# Editing a nanobody against an Asp23/Gls24 protein

The target is an Asp23/Gls24 family envelope stress response protein from Bacillota, or possibly one domain of it.

Target sequence: MAKEFIQLPSRDSLGTINLNRSVFSTIATNVIDETENVQLFEGSKPFKGGVQTRIEDNQLWLTVPVRIQYNTNVTDICASLQNQIFESISYMTDYKPESIEIEVVGFLF

Starting nanobody: EVQLVESGGGVVQPGRSLRLSCAASGFTISDYYMHWVRQAPGKGLEWIGNISPEGHAEYNPSLKSLVTISRDDSTNTLYLQMNSLRAEDTAIYYCARLIVVMLEPNFDYWGKGTLVTVSS

Folding the sequences together gives this model.
């Protein structure tokens, strides 16, 4: 059964902290929105886009569909995006995602 | 194992048409954005276009009127139709799946390419 949240351990809490999948997709979206030469693929009707999340066994997988500015270093941009998304999620949630995949769906001219 | 094999290249005269094929194995091409790219002698890679999982193609604006990308899902094969070929279209043509995975060492999948020579 797919889960809607990541459960966090808490040292000083009487309960658990649950982070909805939307927390992670929002953080990733914000990173991409602030990155030069990259545009998040939001989809076109009837096709869905945006950051995709999957949560299984309290582990998070992200797939990020993007368009990248033509004539830029795609490998460097993708690696930088992966690191920035990983660091932002780790810092803001204290949880480390299992996988971040960048799918290049096209280019910006 | 993911494998892409381009074919259909060769020597053609200017003004002619040519169709390239890309046979894929190890994955289903309709699950991914598939791309055609080319590299002319002494030049960098040039993106030609893509086809989406839903079957919608996009093209490099400079090539849009000259090329058509299509796909046959029953044979897991990607096609590039090129028309009105010019000497500057001489290049090695590659098909590609462009996924970068942080936890995997493989960042790109593409074939060995097929050479197209447009000889005046």
């Amino acid at each position: 059964m797919a889960k809607e949240f990541i459960q966090l351990p808490s040292r000083d809490s009487l309960g658990t902290i649950n982070l909805n999948r939307s927390v992670f997709s929002t953080i990733a979206t914000n990173v991409i929105d602030e990155t030069e030469n990259v545009q998040l693929f939001e989809g076109s009707k009837p096709f869905k886009g945006g950051v995709q999340t999957r949560i299984e066994d309290n582990q998070l997988w992200l797939t990020v569909p993007v368009r990248i500015q033509y004539n830029t270093n795609v490998t460097d941009i993708c690696a930088s995006l992966q690191n920035q998304i990983f660091e932002s999620i780790s810092y803001m949630t204290d949880y480390k995602p299992e996988s971040i995949e960048i799918e290049v769906v096209g280019f910006l001219f | 194992e993911v494998q892409l094999v381009e074919s259909g290249g060769g020597v053609v005269q200017p003004g002619r048409s040519l169709r390239l094929s890309c046979a894929a194995s190890g994955f289903t091409i309709s699950d991914y954005y598939m791309h055609w790219v080319r590299q002319a002698p002494g030049k960098g890679l040039e993106w030609i276009g893509n086809i989406s999982p839903e079957g919608h193609a996009e093209y490099n604006p400079s090539l849009k009127s000259l090329v058509t990308i299509s796909r046959d899902d029953s044979t897991n094969t990607l096609y590039l139709q090129m028309n009105s070929l010019r000497a500057e279209d001489t290049a090695i043509y590659y098909c590609a799946r462009l996924i970068v995975v942080m936890l995997e060492p493989n960042f790109d999948y593409w074939g060995k390419g097929t050479l197209v020579t447009v000889s005046s």

The site centers on the target's strand residues S99 to V104, which pair with the backbone of the binder's CDR3 loop. Alongside lies a target helix bearing V74, T75, C78, A79, Q82 and F86. The binder's CDR1 and CDR2 meet target V105, while its framework rests on target Y70, F107 and F109.

Numbering is sequential along each chain, and edits always refer to the binder. Every structure and binding outcome here comes from computation rather than experiment.

## V100M

With V100M, computed binding goes up sharply. The original CDR3 valine touches target C78 and forms backbone hydrogen bonds with target Q82 and I102. Methionine keeps these and also packs against T75, A79 and Q82, so its longer nonpolar chain probably fills space along the target helix.

Nearby, binder F107 gains target V74 and C78, while binder M102 gains target S99 but loses its backbone bond to target I100. The edit is carried forward.

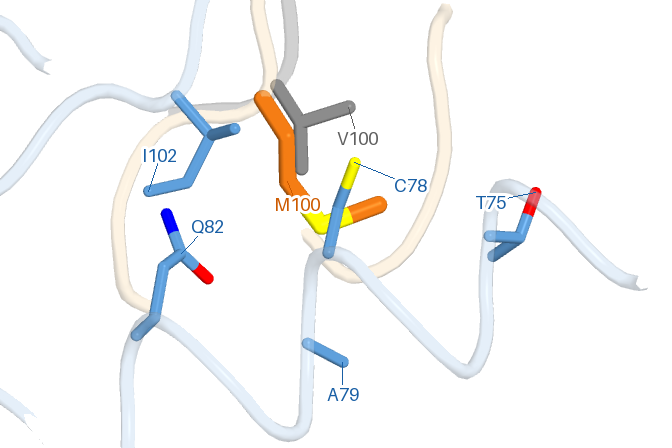
V100M beside target T75, C78, A79 and Q82, with the old side chain gray, the new one orange and target residues blue. Throughout, dashed lines are the polar contacts of just the one model drawn; the text goes by what most predictions agree on, which may be fewer bonds.

## Y33P and N50T

The Y33P and N50T mutant ranks far lower than the best design so far. Binder Y33, in CDR1, lies against target F41 and V105 and has a backbone hydrogen bond with target E103. Binder N50, in CDR2, bonds to the backbone of target V105. The mutant cannot be placed reliably, so its new contacts are unknown.

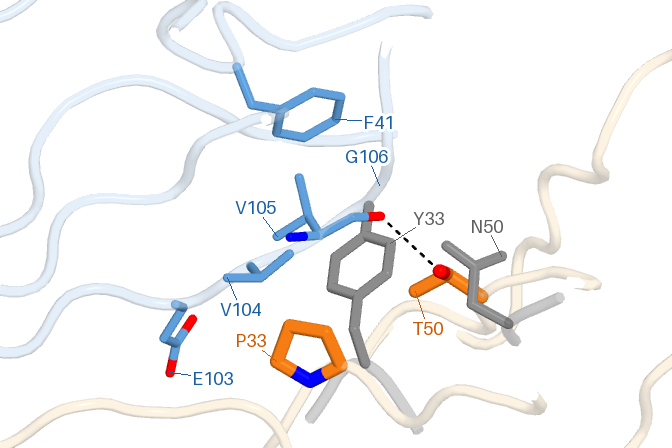
Y33P and N50T with target F41, E103 and V105.

## Y33M and E58Q

Combining Y33M with E58Q sends computed binding far down. Methionine retains target V105 but gives up F41 and the bond to E103. In CDR2, neutral glutamine loses the salt bridge that glutamate makes with target R67, and binder V101 also leaves target E101. Both lost packing and lost charge pairing may contribute.

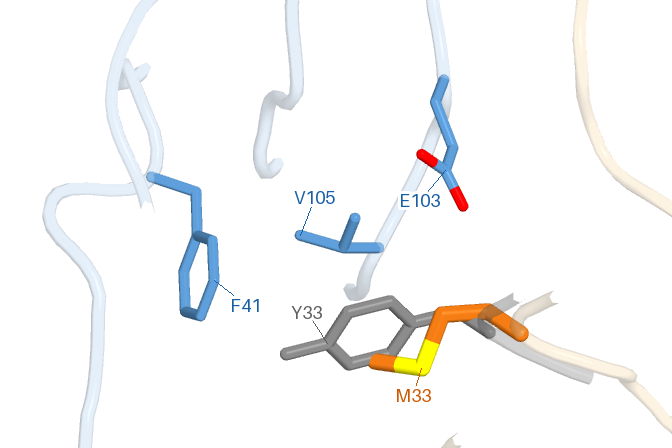
Y33M with target F41, E103 and V105.

## Y33D and V101N

Y33D together with V101N ranks much lower. Before the edits, binder V101 in CDR3 rests against target E101, and binder Y33 covers target F41 and V105. Polar replacements plausibly pack less well, though there is no dependable model of the complex to confirm this.

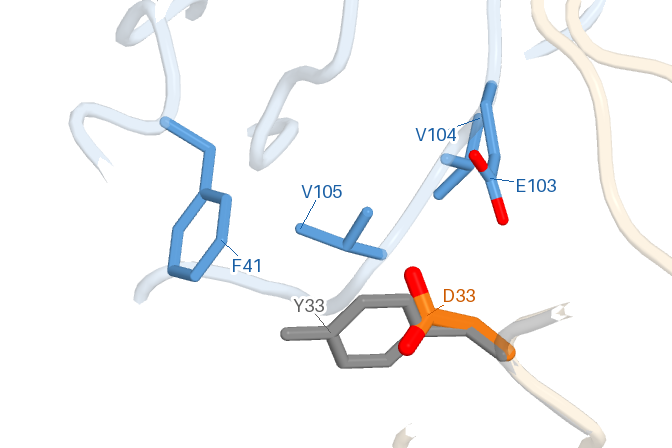
Y33D, laid onto the earlier design's pose, near target F41, E103 and V105.

## Y33L and P105E

For Y33L with P105E, computed binding goes down. Leucine holds target V105 but loses the tyrosine's contacts with target F41 and E103. At CDR3 position 105, proline and glutamate both merely graze target T75. The contacts point toward the missing tyrosine, although removing a proline could also loosen the loop.

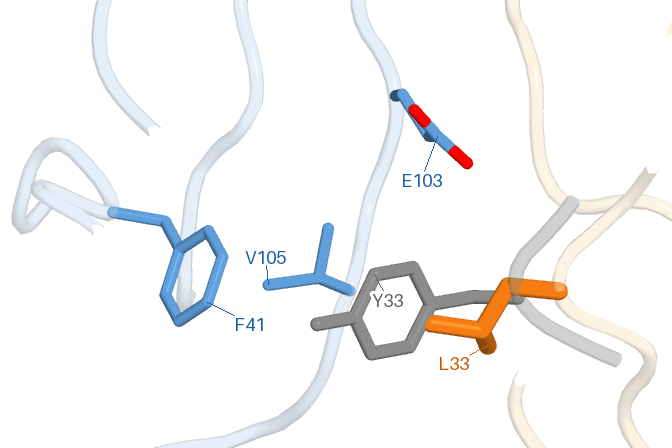
Y33L beside target F41, E103 and V105.

## Y33M and L98Y

Pairing Y33M with L98Y gives a mutant that ranks far lower. Binder L98, in CDR3, pairs backbones with target V104 and nestles against target V104 and F107. Tyrosine adds bulk and a hydroxyl at this nonpolar spot, but the pose is uncertain and the ring of binder Y33 is gone too.

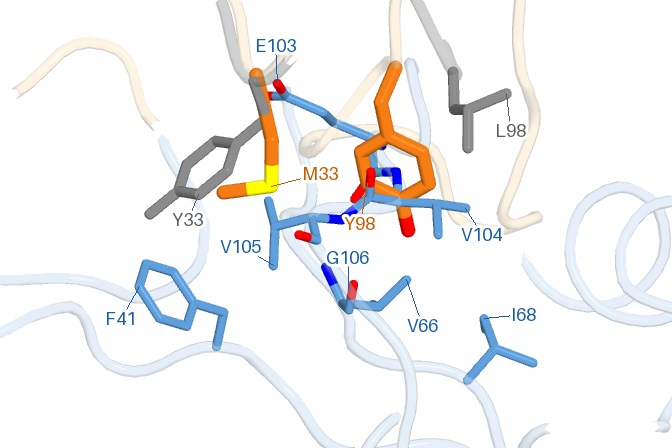
L98Y and Y33M, laid onto the earlier design's pose, with target F41, V66, I68, V104 and V105.

## Y33V and L98N

With Y33V and L98N, computed binding drops steeply. No trustworthy pose emerges. Valine may be too short to span target F41 and V105 as tyrosine does, and polar asparagine seems a poor substitute for leucine against target V104 and F107.

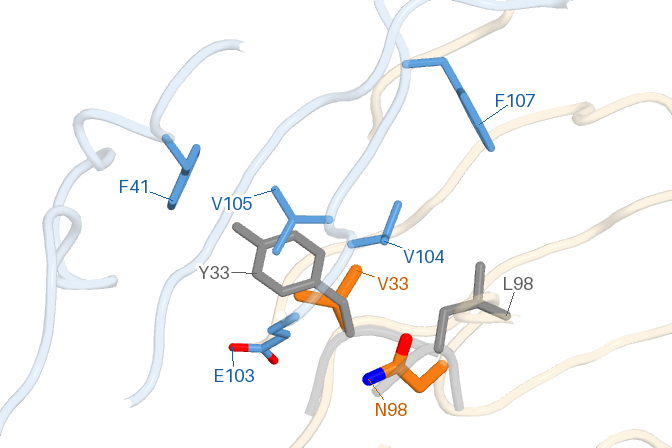
L98N and Y33V near target F41, V104, V105 and F107.

## I99T and F107D

The CDR3 edits I99T and F107D rank much lower. Threonine keeps the isoleucine's contacts with target E101 and E103. Aspartate, however, finds no stable partner, whereas binder F107 covers target V74, C78 and V104. Uncovering this hydrophobic patch is the likelier cost, and a regained backbone bond between binder M102 and target I100 does not offset it.

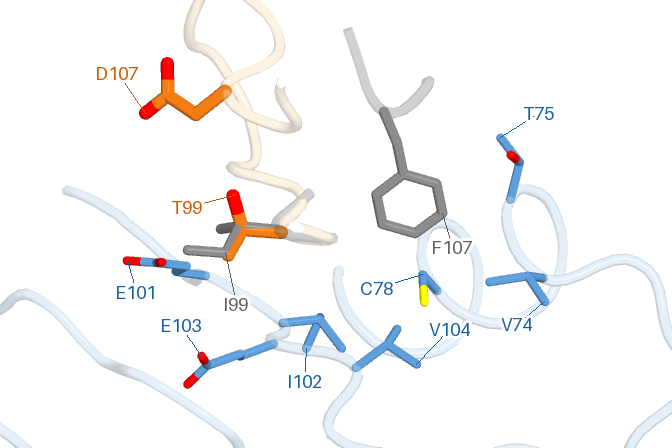
I99T and F107D with target V74, C78, E101, E103 and V104.

## L98V and M102R

L98V plus M102R takes computed binding down a long way. Valine preserves the leucine's contacts with target V104 but falls short of target F107. Further along CDR3, arginine keeps target F86 and bonds to N83, yet loses the methionine's packing on target S99 and I100. The binder also withdraws from target V74, C78 and A79, suggesting that the new hydrogen bond cannot repay the lost packing.

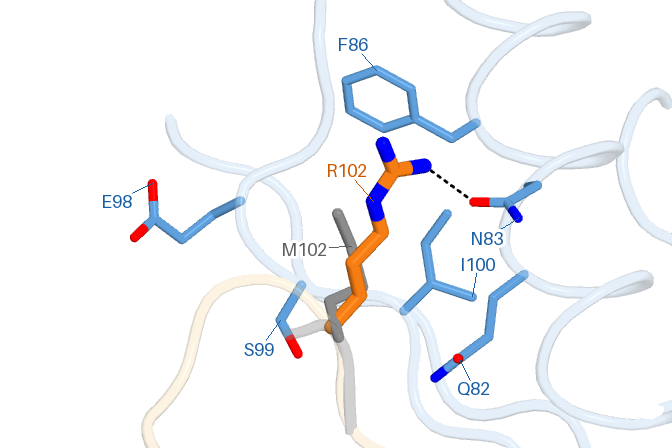
M102R among target N83, F86, S99 and I100.

## M100E

On its own, M100E ranks far lower. The methionine it replaces lies along target T75, C78, A79 and Q82. Glutamate has similar reach, but burying its charge on this uncharged surface is probably costly. The mutant's placement is too uncertain to show contacts.

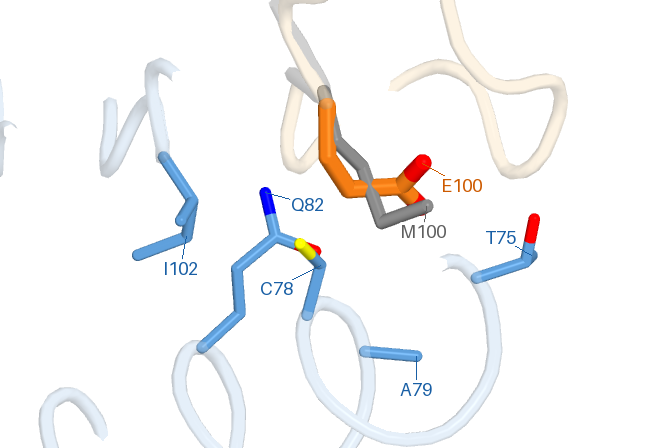
M100E with target T75, C78, A79 and Q82.

## L98F and F107S

The mutant carrying L98F and F107S ranks lower. Phenylalanine at 98 reproduces the leucine's contacts with target V104 and F107. Serine loses the hold that binder F107 has on target V74, C78 and V104, and binder M100 slips off target A79. Again the exposed patch is a plausible cause, though neither edit is tested alone.

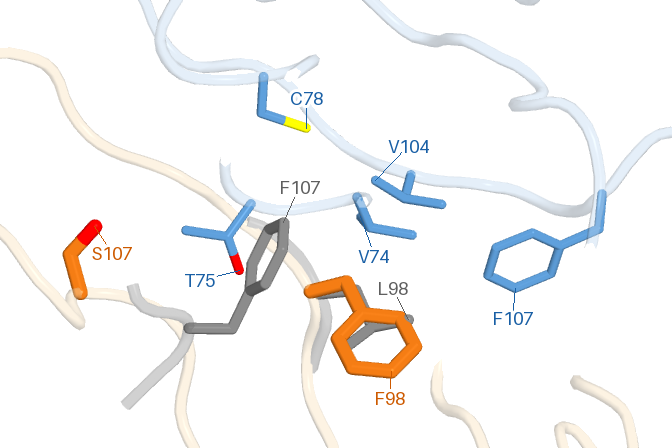
L98F and F107S beside target V74, C78, V104 and F107.

## I99T and D108F

When I99T comes with D108F, computed binding goes up. Aspartate at CDR3 position 108 has no lasting target contact, but phenylalanine there takes over target V74, C78 and V104 from binder F107, which leaves the interface. Threonine keeps target E101 and loses E103.

A ring may fit the patch better from position 108, although the credit cannot be divided between the edits. Both join V100M in the best design so far.

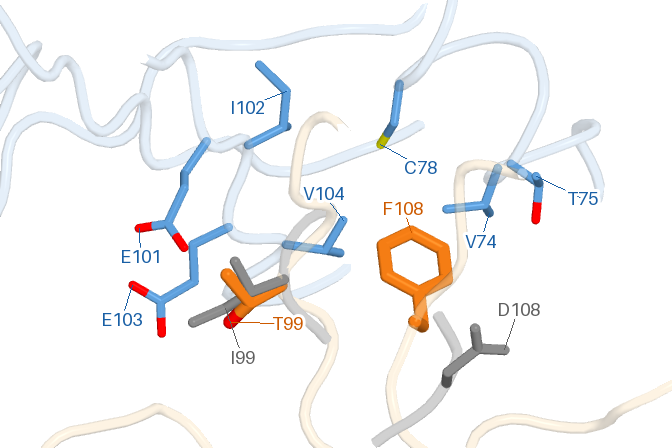
I99T and D108F with target V74, C78, E101, E103 and V104.

## H35V and N106T

H35V with N106T ranks far lower. In CDR1, binder H35 touches target V105 and hydrogen-bonds to the backbone of target V104, which a valine side chain cannot do. Binder N106, in CDR3, only brushes the target helix. Histidine therefore seems the greater loss, but the mutant has no reliable pose to check.

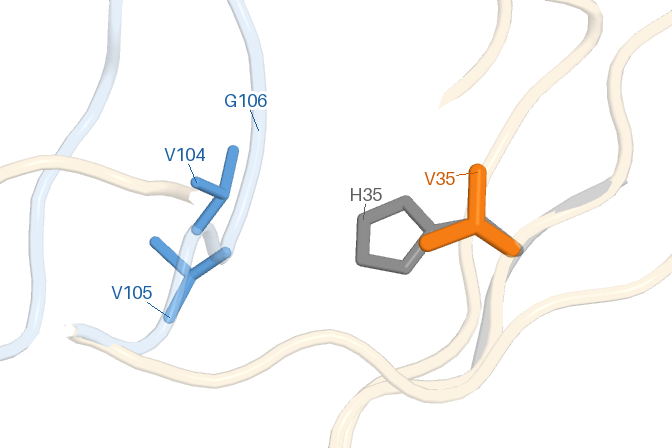
H35V, laid onto the earlier design's pose, by target V104, V105 and G106.

## Y33I and L98W

After Y33I and L98W, computed binding goes down heavily. Tryptophan may crowd the leucine's place against target V104 and F107, while isoleucine lacks the tyrosine's broad ring beside target V105. The modelled complex is too doubtful to settle either idea.

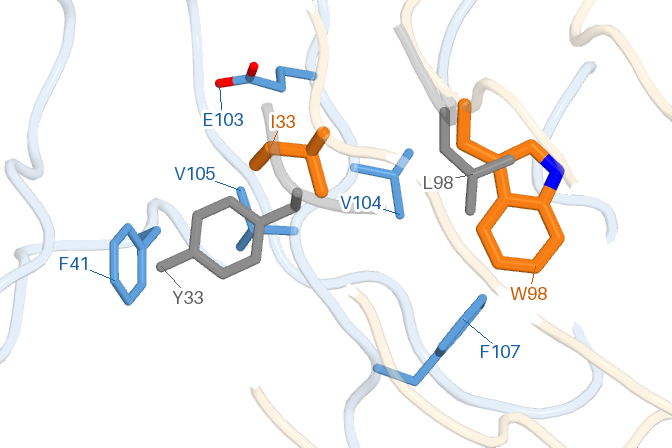
L98W and Y33I near target F41, V104, V105 and F107.

## M100S and M102A

Together, M100S and M102A rank much lower. Serine keeps the backbone bonds to target Q82 and I102 but sheds all the methionine's packing on the helix. Alanine touches target Q82 and I100 and gains a backbone bond to the latter, yet loses target F86 and S99. Since backbone pairing survives, the missing side-chain bulk probably explains the fall.

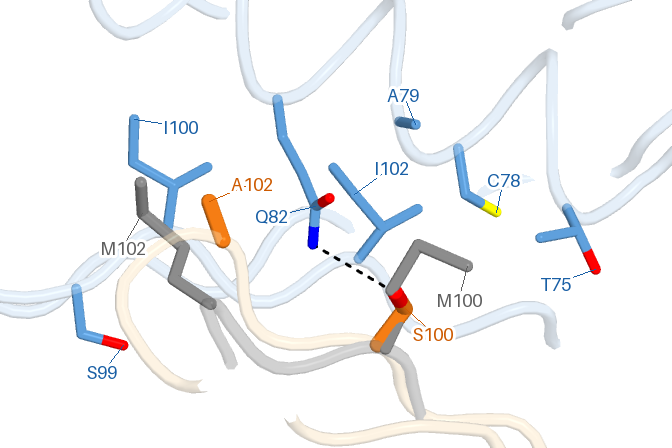
M100S and M102A with target T75, C78, A79, Q82, S99 and I100.

## N106H

N106H leaves computed binding about the same. Asparagine skims target T75, A79 and Q82, whereas histidine settles against A79. Binder T99 gains target E103, and binder M102 gains target Q82. These added contacts bring no clear benefit, and the edit is not kept.

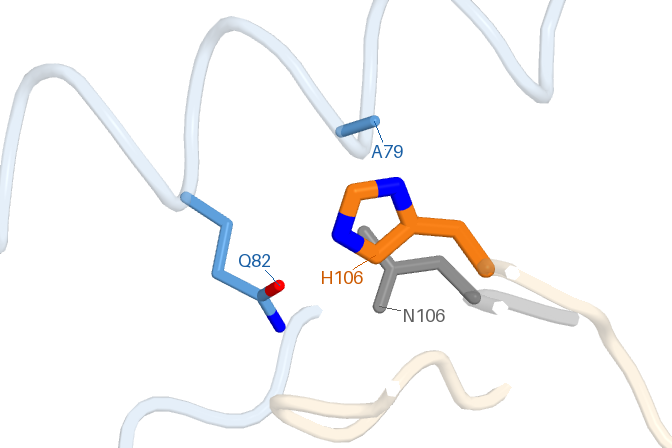
N106H beside target A79 and Q82.

## L103N and F107D

With L103N and F107D in CDR3, the mutant ranks higher, and both edits are kept. Neither old side chain has a steady target contact by now, and the new ones only graze target E98 and T75, respectively. Binder T99, M102 and F108 pick up target E103, Q82 and T75 in turn, while binder M100 stops packing on Q82.

These small shifts do not clearly explain the gain. F107D ranks far lower in its earlier pairing, and is probably tolerated here because binder F108 now covers the hydrophobic patch.

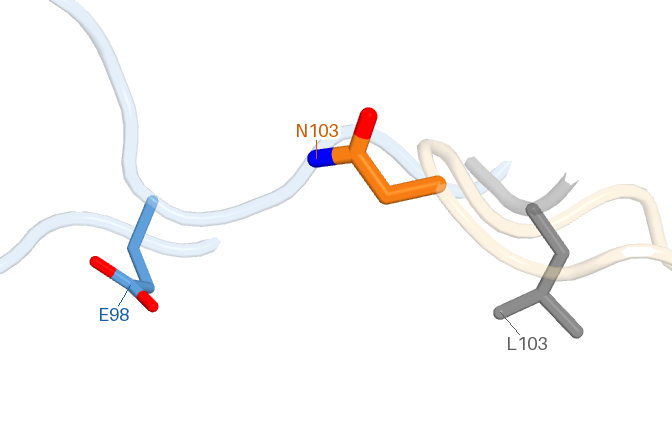
L103N near target E98.

## N50F and E58Y

The CDR2 edits N50F and E58Y drive computed binding far down. Both rings meet target F47, as do binder S52 and H56, and the phenylalanine also touches target V105. Gone are the hydrogen bond to the backbone of target V105 and the salt bridge to target R67, along with bonds from binder Y33 and N60 to target E103 and Y70. The added packing apparently cannot replace these polar links.

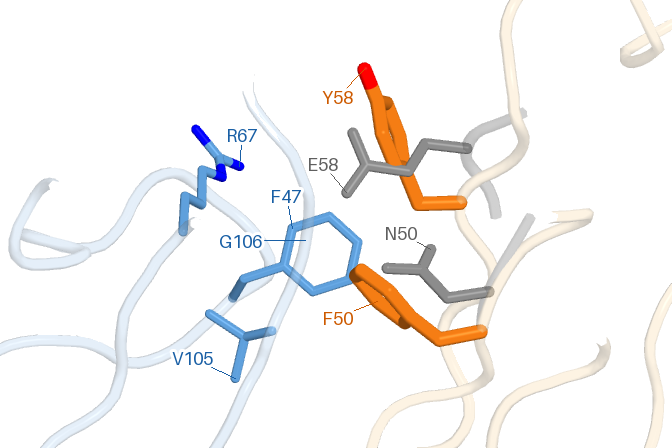
N50F and E58Y with target F47, R67 and V105.

## The final design

The best design overall carries I99T, V100M, L103N, F107D and D108F, all in CDR3. It ranks far higher than the start, and its interface is predicted with confidence.

Final sequence: EVQLVESGGGVVQPGRSLRLSCAASGFTISDYYMHWVRQAPGKGLEWIGNISPEGHAEYNPSLKSLVTISRDDSTNTLYLQMNSLRAEDTAIYYCARLTMVMNEPNDFYWGKGTLVTVSS

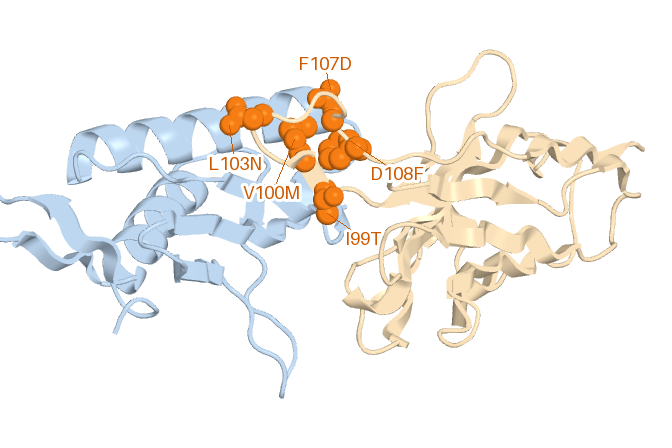
The final complex, with the target pale blue, the binder pale orange and side chains that differ from the start as orange spheres.

## What this target wants from a binder

The predictions favor a CDR3 whose positions 98, 100 and 102 pair backbones with target V104, I102 and I100. Their preferred side chains are nonpolar: leucine at 98, methionine at 100 along the target helix, and methionine at 102 reaching target F86. An aromatic ring is favored over target V74, C78 and V104, and once binder F108 supplies it, binder positions 103 and 107 can be polar.

Around this core, the higher-ranking designs keep binder Y33 against target V105, binder H35 and N50 bonded to the target backbone, and binder E58 paired with target R67. That evidence comes from paired edits. The binder's framework residues W47, N60 and P61 also make contact but are untested.

The predictions disfavor a negative charge at binder position 100, shrinking both methionines, leaving the hydrophobic patch bare, and trading CDR2's polar bonds for aromatic packing.